Designing an antibody Fv against a Thoeris anti-defense 2-like protein

A methionine in a helix, its sulfur-bearing side chain flexible and hydrophobic, marks this site on a Thoeris anti-defense 2-like domain-containing protein from an unclassified Caudoviricetes virus. The site also takes in nearby strands and loops. Every structure here is a computed model, and every binding outcome is a prediction drawn from such models.

Target sequence: MTYNEVEKYLEMGEAVSRRSWKANEAVYLEPTTLLNPAHYPECLKAAGINSLLRVDRHLVRVTASNTVERFIPNFVERNENDWYVKSYTFEQNKALPEHNQAQEVA

Starting Fv: VH: EVQLVQSGAEVKKPGSSVKVSCKASGYTITDRSMHWVRQAPGQGLEWIGYIAAKYDYAKYAQKFQGRVTLTSDKSTSTAYMELSSLRSEDTAVYYCAREMEDFYPMDVWGQGTTVTVSS VL: DIQMTQSPSSLSASVGDRVTITCRASEHVRNYFSWYQQKPGKVPKLLIYNAFVLQEGVPSRFSGSGSGTDFTLTISSLQPEDVATYYCQHDVFGPLTFGQGTRLEIK

The predicted pose of the binder on its target:
């Protein structure tokens, strides 16, 4: 699949990846959330920031080194066609079986 | 004003199918996912599934997988739920409900459609 | 599927009482969690989303709190119009499971 073809699966809560990436790499959508002002760090409270802060929905990449980072697809990533759906919700907690639907896309 | 108006009550025999409609007004149905929820008499809320009309993509609760089909018609601003192989346990009020902007909970509910399954 | 377990299943309280209803998720759901109110003979109504944010038009006597798996709906001073069944829900990326409900009545 292309990036544009996997975008809907990201919107629907699936994790996606690329065939060229390592087995532990994935991208998923973190939904919009509101931060609780009671839990703000002291520096924000001291600065007089007590309003309800919104964290907009964004993509997250799980990297090969087991870190997470915000993901914004670059020109190369947007134009590649090796994207696939890595998880289907009914099987997401299991090891990747030989019958994973993502193997059918390649 | 945002409104969801559902089709009228239905009486069905076991083994048949029912198709409930949900007409949306006051917003564009491709902008928000539509959920379907049912409530048997004297019982709690049970989530059936949702459809994202923008992507023509639906997800179903495991209990209903294989018996339910969610569709939408963008030209009439109408969502549909079809439930097949009806049983007496499917007697319930069926609701459509719209997802919030930017969040996932259901902020606008239809009036409900009573489906009665009896021999 | 994530299971949502509410407690208690029903309760009675007097007008002016502080009422607490709890919900436990079988898995960590962060703040992707909501509360609904269904008054007798009415359709369900969203009360609280993002675990703690009141929906527009909801009275300030309602509040939501919780962490990870344990969530609480509080009514600070019960009013007669609060007679309803209350439902919790994990509200992100289906399957979206409701709690079994808590029926609240006035003594």

Numbering is sequential along each chain. Binder residues carry VH or VL, and all others belong to the target. At the start, CDR-H2 surrounds the methionine, M12, while CDR-H3 and the VL loops meet the stretch from E30 to N36. Each mutant is built from, and compared with, the working design, the best so far.

Problem: What does VL L96F do in CDR-L3?

Solution: It is predicted to be tolerated, and the working design stays. Neither side chain holds a steady contact with the target. The pose shifts, with VH Y57 gaining a hydrogen bond to Y88 and VH K59 losing one to the M12 backbone.

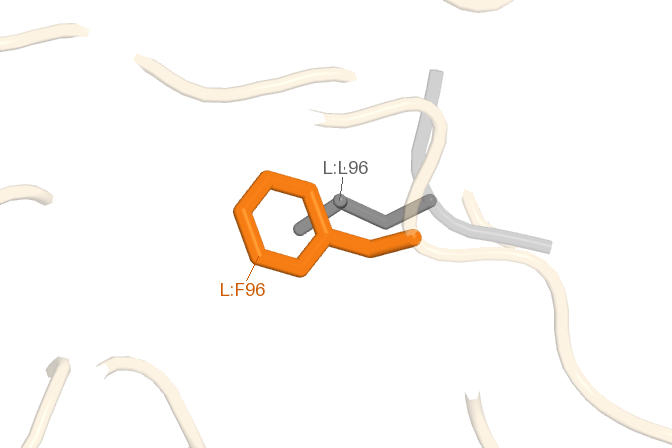
VL L96F, with the old side chain gray and the new one orange; target residues, blue in these close-ups, are too distant to appear here. Only one of the repeated predictions is pictured each time, with dashes for its possible hydrogen bonds; the description keeps to bonds found in a majority of the models.

Problem: How does VH Y57M fare in CDR-H2?

Solution: It ranks better and becomes the working design. Tyrosine lies against Y9 and M12, whereas methionine, in a shifted pose, also reaches K8. A flexible hydrophobic chain may follow this helix surface more closely than a rigid ring.

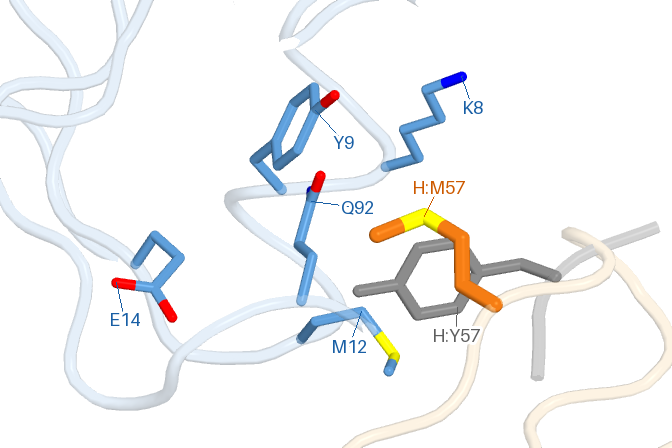
VH Y57M beside K8, Y9 and M12.

Problem: What follows from VL Y32S in CDR-L1?

Solution: The ranking hardly moves, so the mutation is not kept. Tyrosine hydrogen bonds to E30 and the P31 backbone and rests on P31, while the short serine makes no lasting contact. The pose shifts, but the contacts do not explain why the loss costs so little.

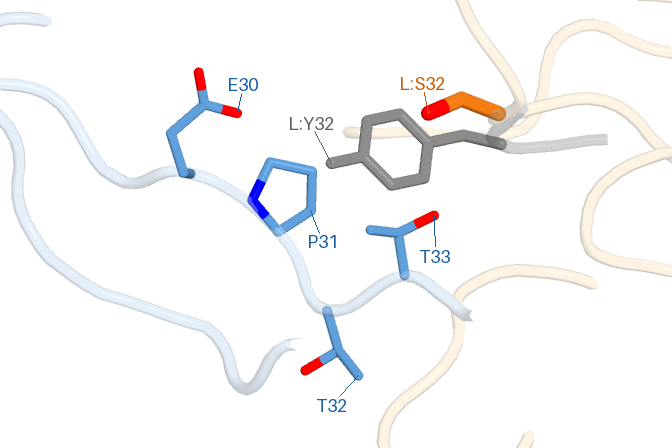
VL Y32S with E30, P31, T32 and T33.

Problem: How does VH A52S compare in CDR-H2?

Solution: Neither gain nor loss is predicted, and alanine stays. Its methyl group sits against M12, which the more polar serine only grazes. A new hydrogen bond from VH Y50 to the M12 backbone may compensate.

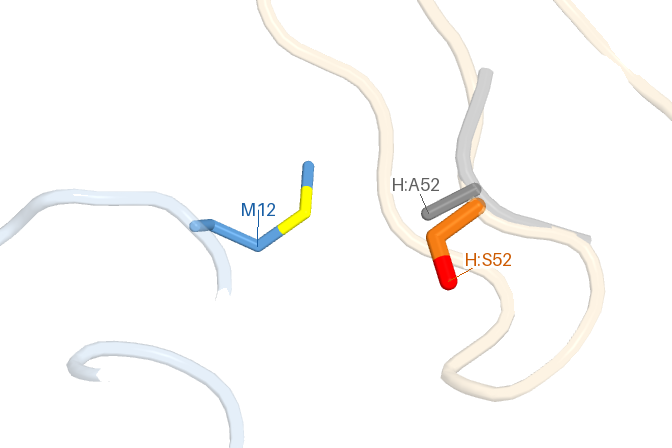
VH A52S next to M12.

Problem: What happens with VH D102S + VH F103N + VL N50Y, in CDR-H3 and CDR-L2?

Solution: This mutant ranks about level and is set aside. VH S102 gives up the salt bridge to R54, and VH N103 leaves T32 and L34 for P31. VL Y50 packs against T33 and L34 without asparagine's hydrogen bonds. In the shifted pose VL Y32 also loses its hydrogen bonds, but VH E101 pairs with R54 and bonds to T32, perhaps offsetting the losses.

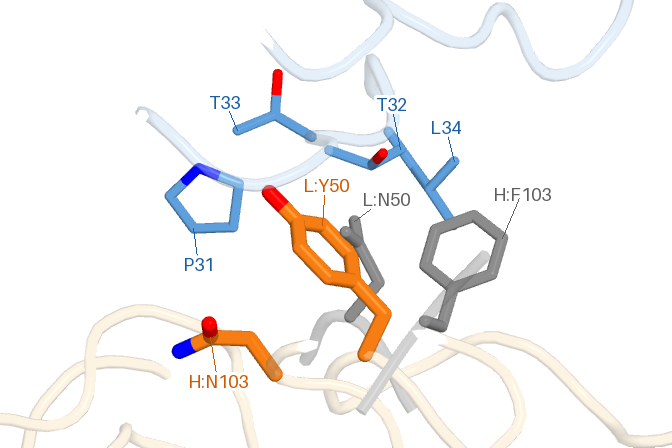
VL N50Y and VH F103N with P31, T32, T33 and L34.

Problem: What is the effect of VH Y50P in CDR-H2?

Solution: Proline is predicted to be tolerated, though it is not adopted. The tyrosine's packing against M12 disappears with nothing in its place, suggesting that this ring is dispensable here.

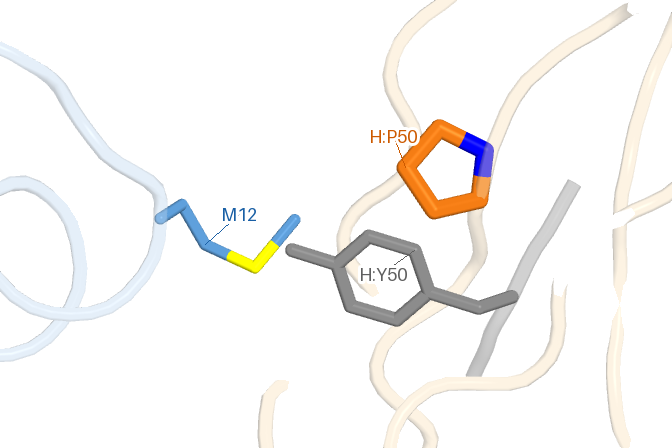
VH Y50P near M12.

Problem: Does VH K59R, in CDR-H2, change the ranking?

Solution: It ranks much the same, so lysine remains. Lysine forms a salt bridge with E14, bonds to the M12 backbone and touches M12 and F90. Arginine keeps the F90 contact and bonds to T89 instead, apparently an even trade.

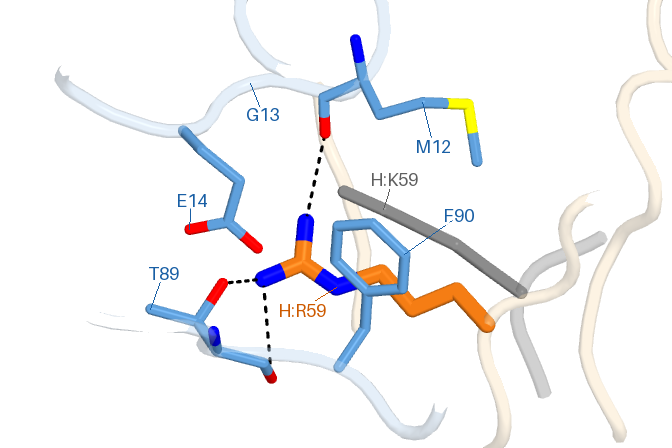
VH K59R with M12, E14, T89 and F90.

Problem: What comes of VL G94H in CDR-L3?

Solution: The mutation is predicted to be advantageous and joins the working design. Glycine has no steady contact, and histidine merely brushes M12. The pose shifts and VL F93 leaves G13. These contacts do not account for the gain, though replacing a flexible glycine might steady the loop.

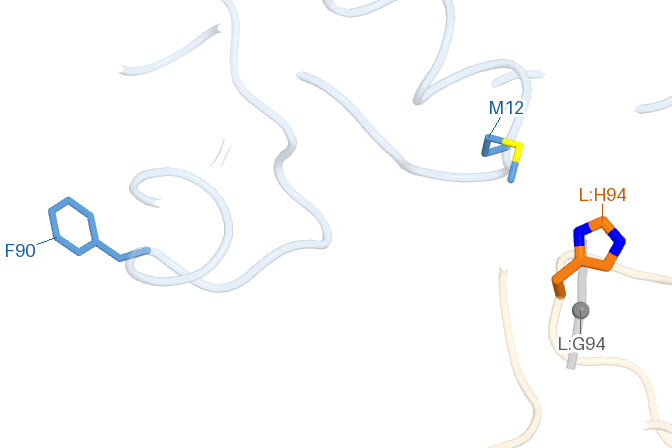
VL G94H near M12 and F90.

Problem: How does VH Y50F + VL N31D + VL V92R perform?

Solution: This is a predicted gain, and all three mutations are carried forward. In CDR-L3, VL R92 forms a salt bridge with E30 where valine had no stable contact by this stage, and VL Y32 now also packs against E30. VH F50 still rests on M12, and VL D31 in CDR-L1, like the asparagine before it, only skims T33 and L34. The new charge pair is a plausible cause, but no mutant isolates it.

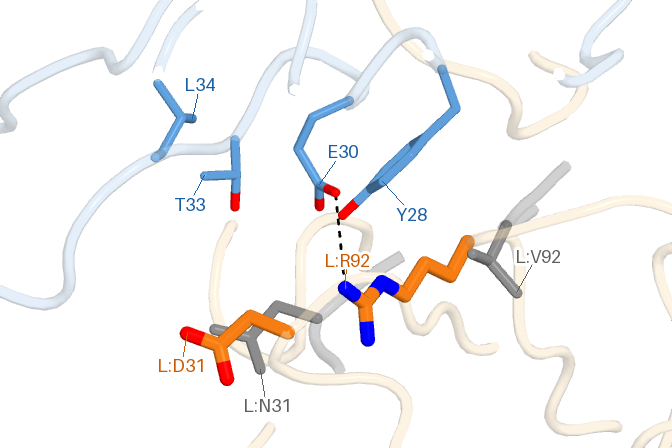
VL V92R and VL N31D with Y28, E30, T33 and L34.

Problem: What results from VH D102W + VL Y32K + VL F93M?

Solution: The set is predicted to be neutral and is not retained. VH W102 abandons R54 and T32 to lie against E11, L29 and P31. VL K32 loses the tyrosine's hold on E30, and VL M93 in CDR-L3 loses the ring's contact with Y28. As the pose shifts, VH F103 and VH Y104 lose their packing, while VH E101 takes over R54 and T32 and VH Y55 bonds to E11. The rearranged interface may balance the losses.

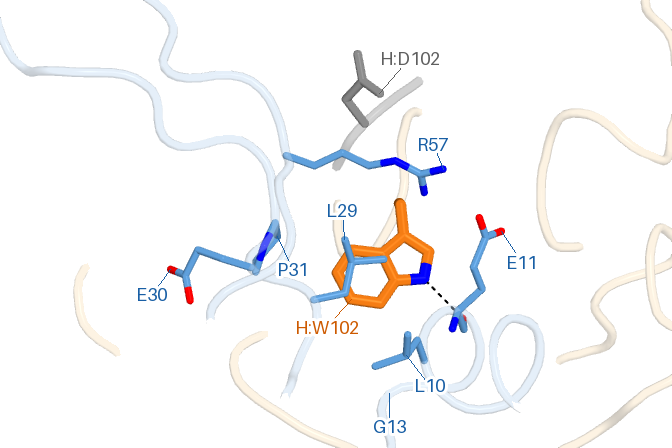
VH D102W with E11, L29 and P31, the old binder laid onto the new pose.

Problem: Where does VH A52M + VH F103Y + VL Y32H rank?

Solution: It ranks worse, and the working design stands. VH M52 reaches E11 as well as M12, VH Y103 moves from T32 and L34 to P31, and VL H32 keeps the hydrogen bond to E30 but not the one to the P31 backbone. The pose shifts, and VH D102 loses its bond to T32 and its packing against R54. New polar contacts from VH K54 and VH Y55 to E11 seem not to make up for this, though no single mutation can be blamed.

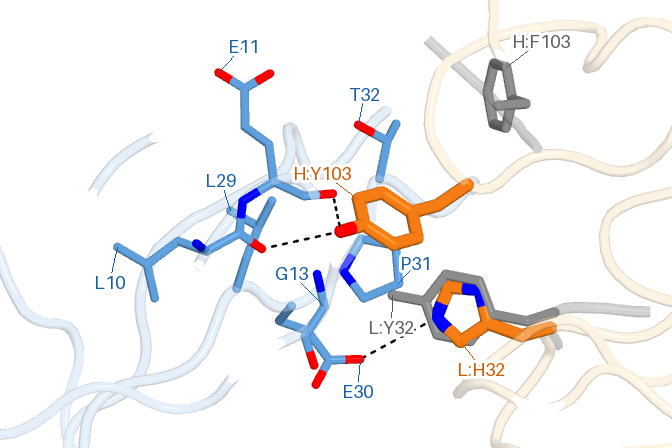
VL Y32H and VH F103Y with E30, P31 and T32.

Problem: What is the outcome of VH K59R + VL F52N + VL F93I?

Solution: A large loss is predicted, and the mutant is dropped. In CDR-L2, VL F52 spreads across L34, L35, N36 and L52, whereas the small, polar asparagine just grazes N36. VH R59 loses the E14 salt bridge, VL I93 loses Y28, and the pose shifts. Since VH K59R was tolerated earlier, as was a mutant lacking VL F93, uncovering the leucine patch is the likeliest cause, although this is an inference.

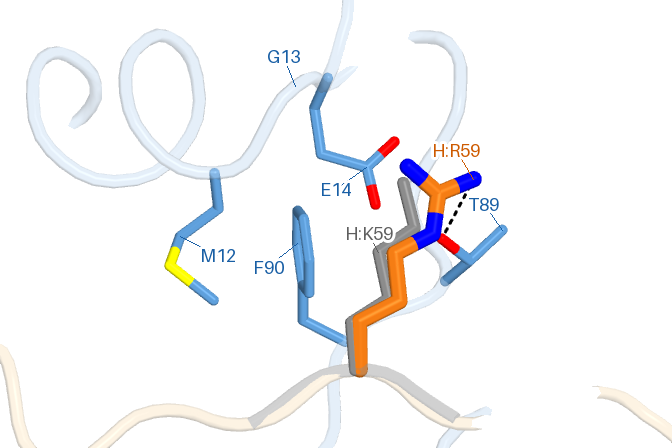
VH K59R with M12, G13 and E14, the old binder laid onto the new pose.

Problem: How does VH F50W + VL Y32R + VL F52L turn out?

Solution: It ranks far worse and is discarded. VH W50 still meets M12, but VL R32 leaves E30 and P31 for the T32 and T33 stretch, and VL L52 keeps N36 and L52 while losing L34 and L35. In the shifted pose VH D102 also loses its bond to T32. Even a hydrophobic replacement for VL F52 may be too small to span the patch, though the other mutations could contribute.

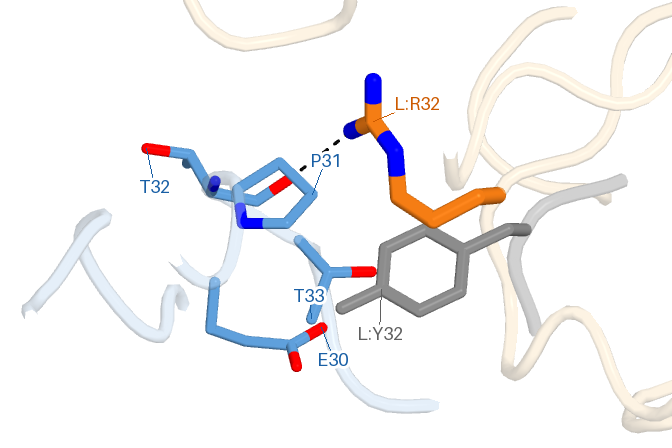
VL Y32R with E30, P31, T32 and T33.

Problem: What does VH M57Y do at this stage?

Solution: It is expected to hurt, so methionine stays. Tyrosine keeps Y9 and M12 and adds hydrogen bonds to E14 and Y88, yet loses K8. Elsewhere VH Y55 gains contacts with E11 and M12, while VH D102 loses its bond to T32. Both directions of this swap favor methionine, suggesting that fit along the helix matters more here than added hydrogen bonds.

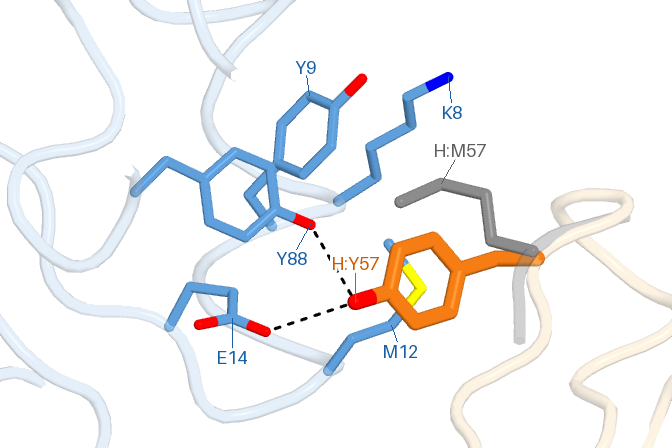
VH M57Y with K8, Y9, M12, E14 and Y88.

Problem: How does VL Y32K fare alone?

Solution: It is predicted to be damaging and is left out. Lysine bonds to T33 and the T32 backbone, giving up the ring's packing and its bonds to E30 and P31, and VH D102 again loses T32. Despite its charge, lysine does not pair with E30. Serine was tolerated earlier, as was lysine alongside other mutations, so the tyrosine's value seems to depend on its surroundings.

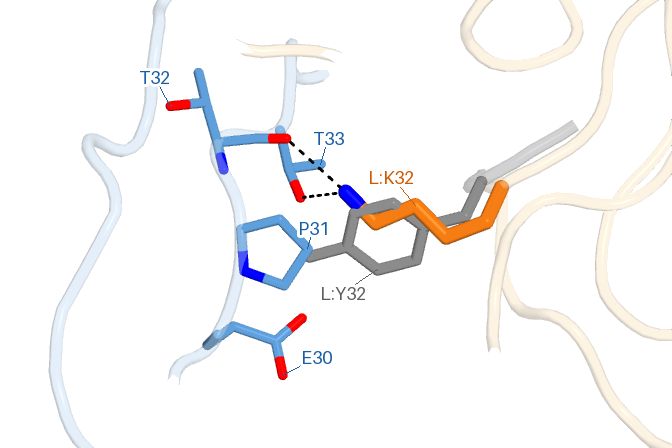
VL Y32K with E30, P31, T32 and T33.

Problem: How does VH F103Y fare alone?

Solution: No clear change is predicted, and phenylalanine remains. Both rings lie against T32 and L34, so the hydroxyl appears to add little. VL F52 gains contact with P37, while VH D102 stops packing against R54.

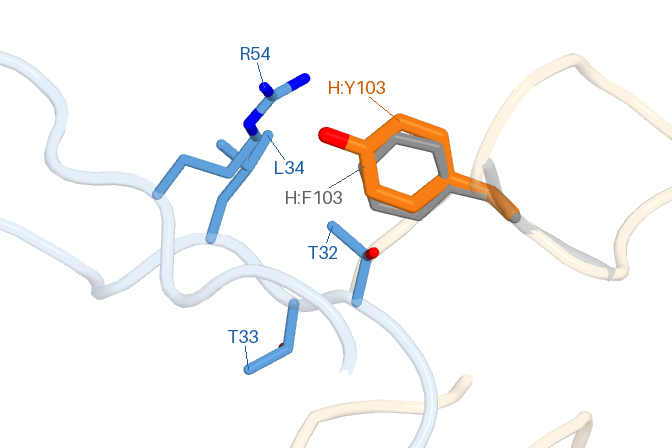
VH F103Y with T32, T33, L34 and R54.

The best design overall is VH Y50F + VH Y57M + VL N31D + VL V92R + VL G94H. It ranks far better than the start, and its interface is predicted with confidence.

Final Fv: VH: EVQLVQSGAEVKKPGSSVKVSCKASGYTITDRSMHWVRQAPGQGLEWIGFIAAKYDMAKYAQKFQGRVTLTSDKSTSTAYMELSSLRSEDTAVYYCAREMEDFYPMDVWGQGTTVTVSS VL: DIQMTQSPSSLSASVGDRVTITCRASEHVRDYFSWYQQKPGKVPKLLIYNAFVLQEGVPSRFSGSGSGTDFTLTISSLQPEDVATYYCQHDRFHPLTFGQGTRLEIK

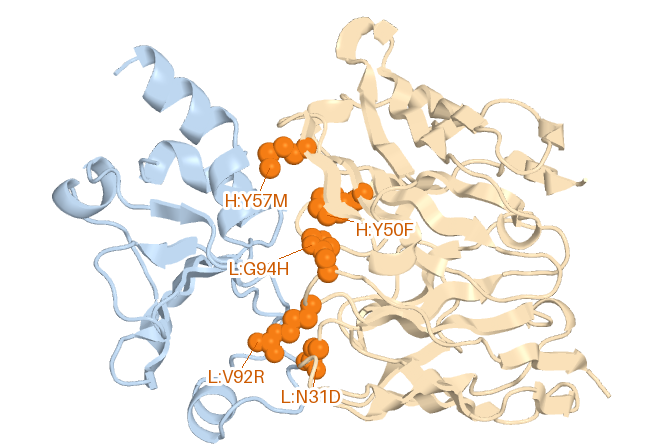
The whole final complex, target pale blue and binder pale orange, with side chains that differ from the start as orange spheres.

Against this target, the predictions favor hydrophobic cover of two patches. On the helix bearing K8, Y9 and M12, they prefer flexible methionine to tyrosine at VH 57, with VH F50, VH A52 and VH Y55 alongside. Over L34, L35, N36 and L52, they appear to favor a broad aromatic ring at VL 52, since both large losses include its replacement, though never alone.

Between the patches, the favored design meets E30 with VL R30, VL R92 and VL Y32, while VH Y104 covers P31, VH F103 covers T32 and L34, and VL N50 hydrogen bonds to T33 and L34. VL H94 is preferred to glycine for reasons that remain unclear. The salt bridges from VH K59 to E14 and VH D102 to R54 look replaceable when other contacts form. The predictions argue against shrinking VL F52, putting a long basic side chain at VL 32 in the final design, or trading helix packing at VH 57 for extra hydrogen bonds.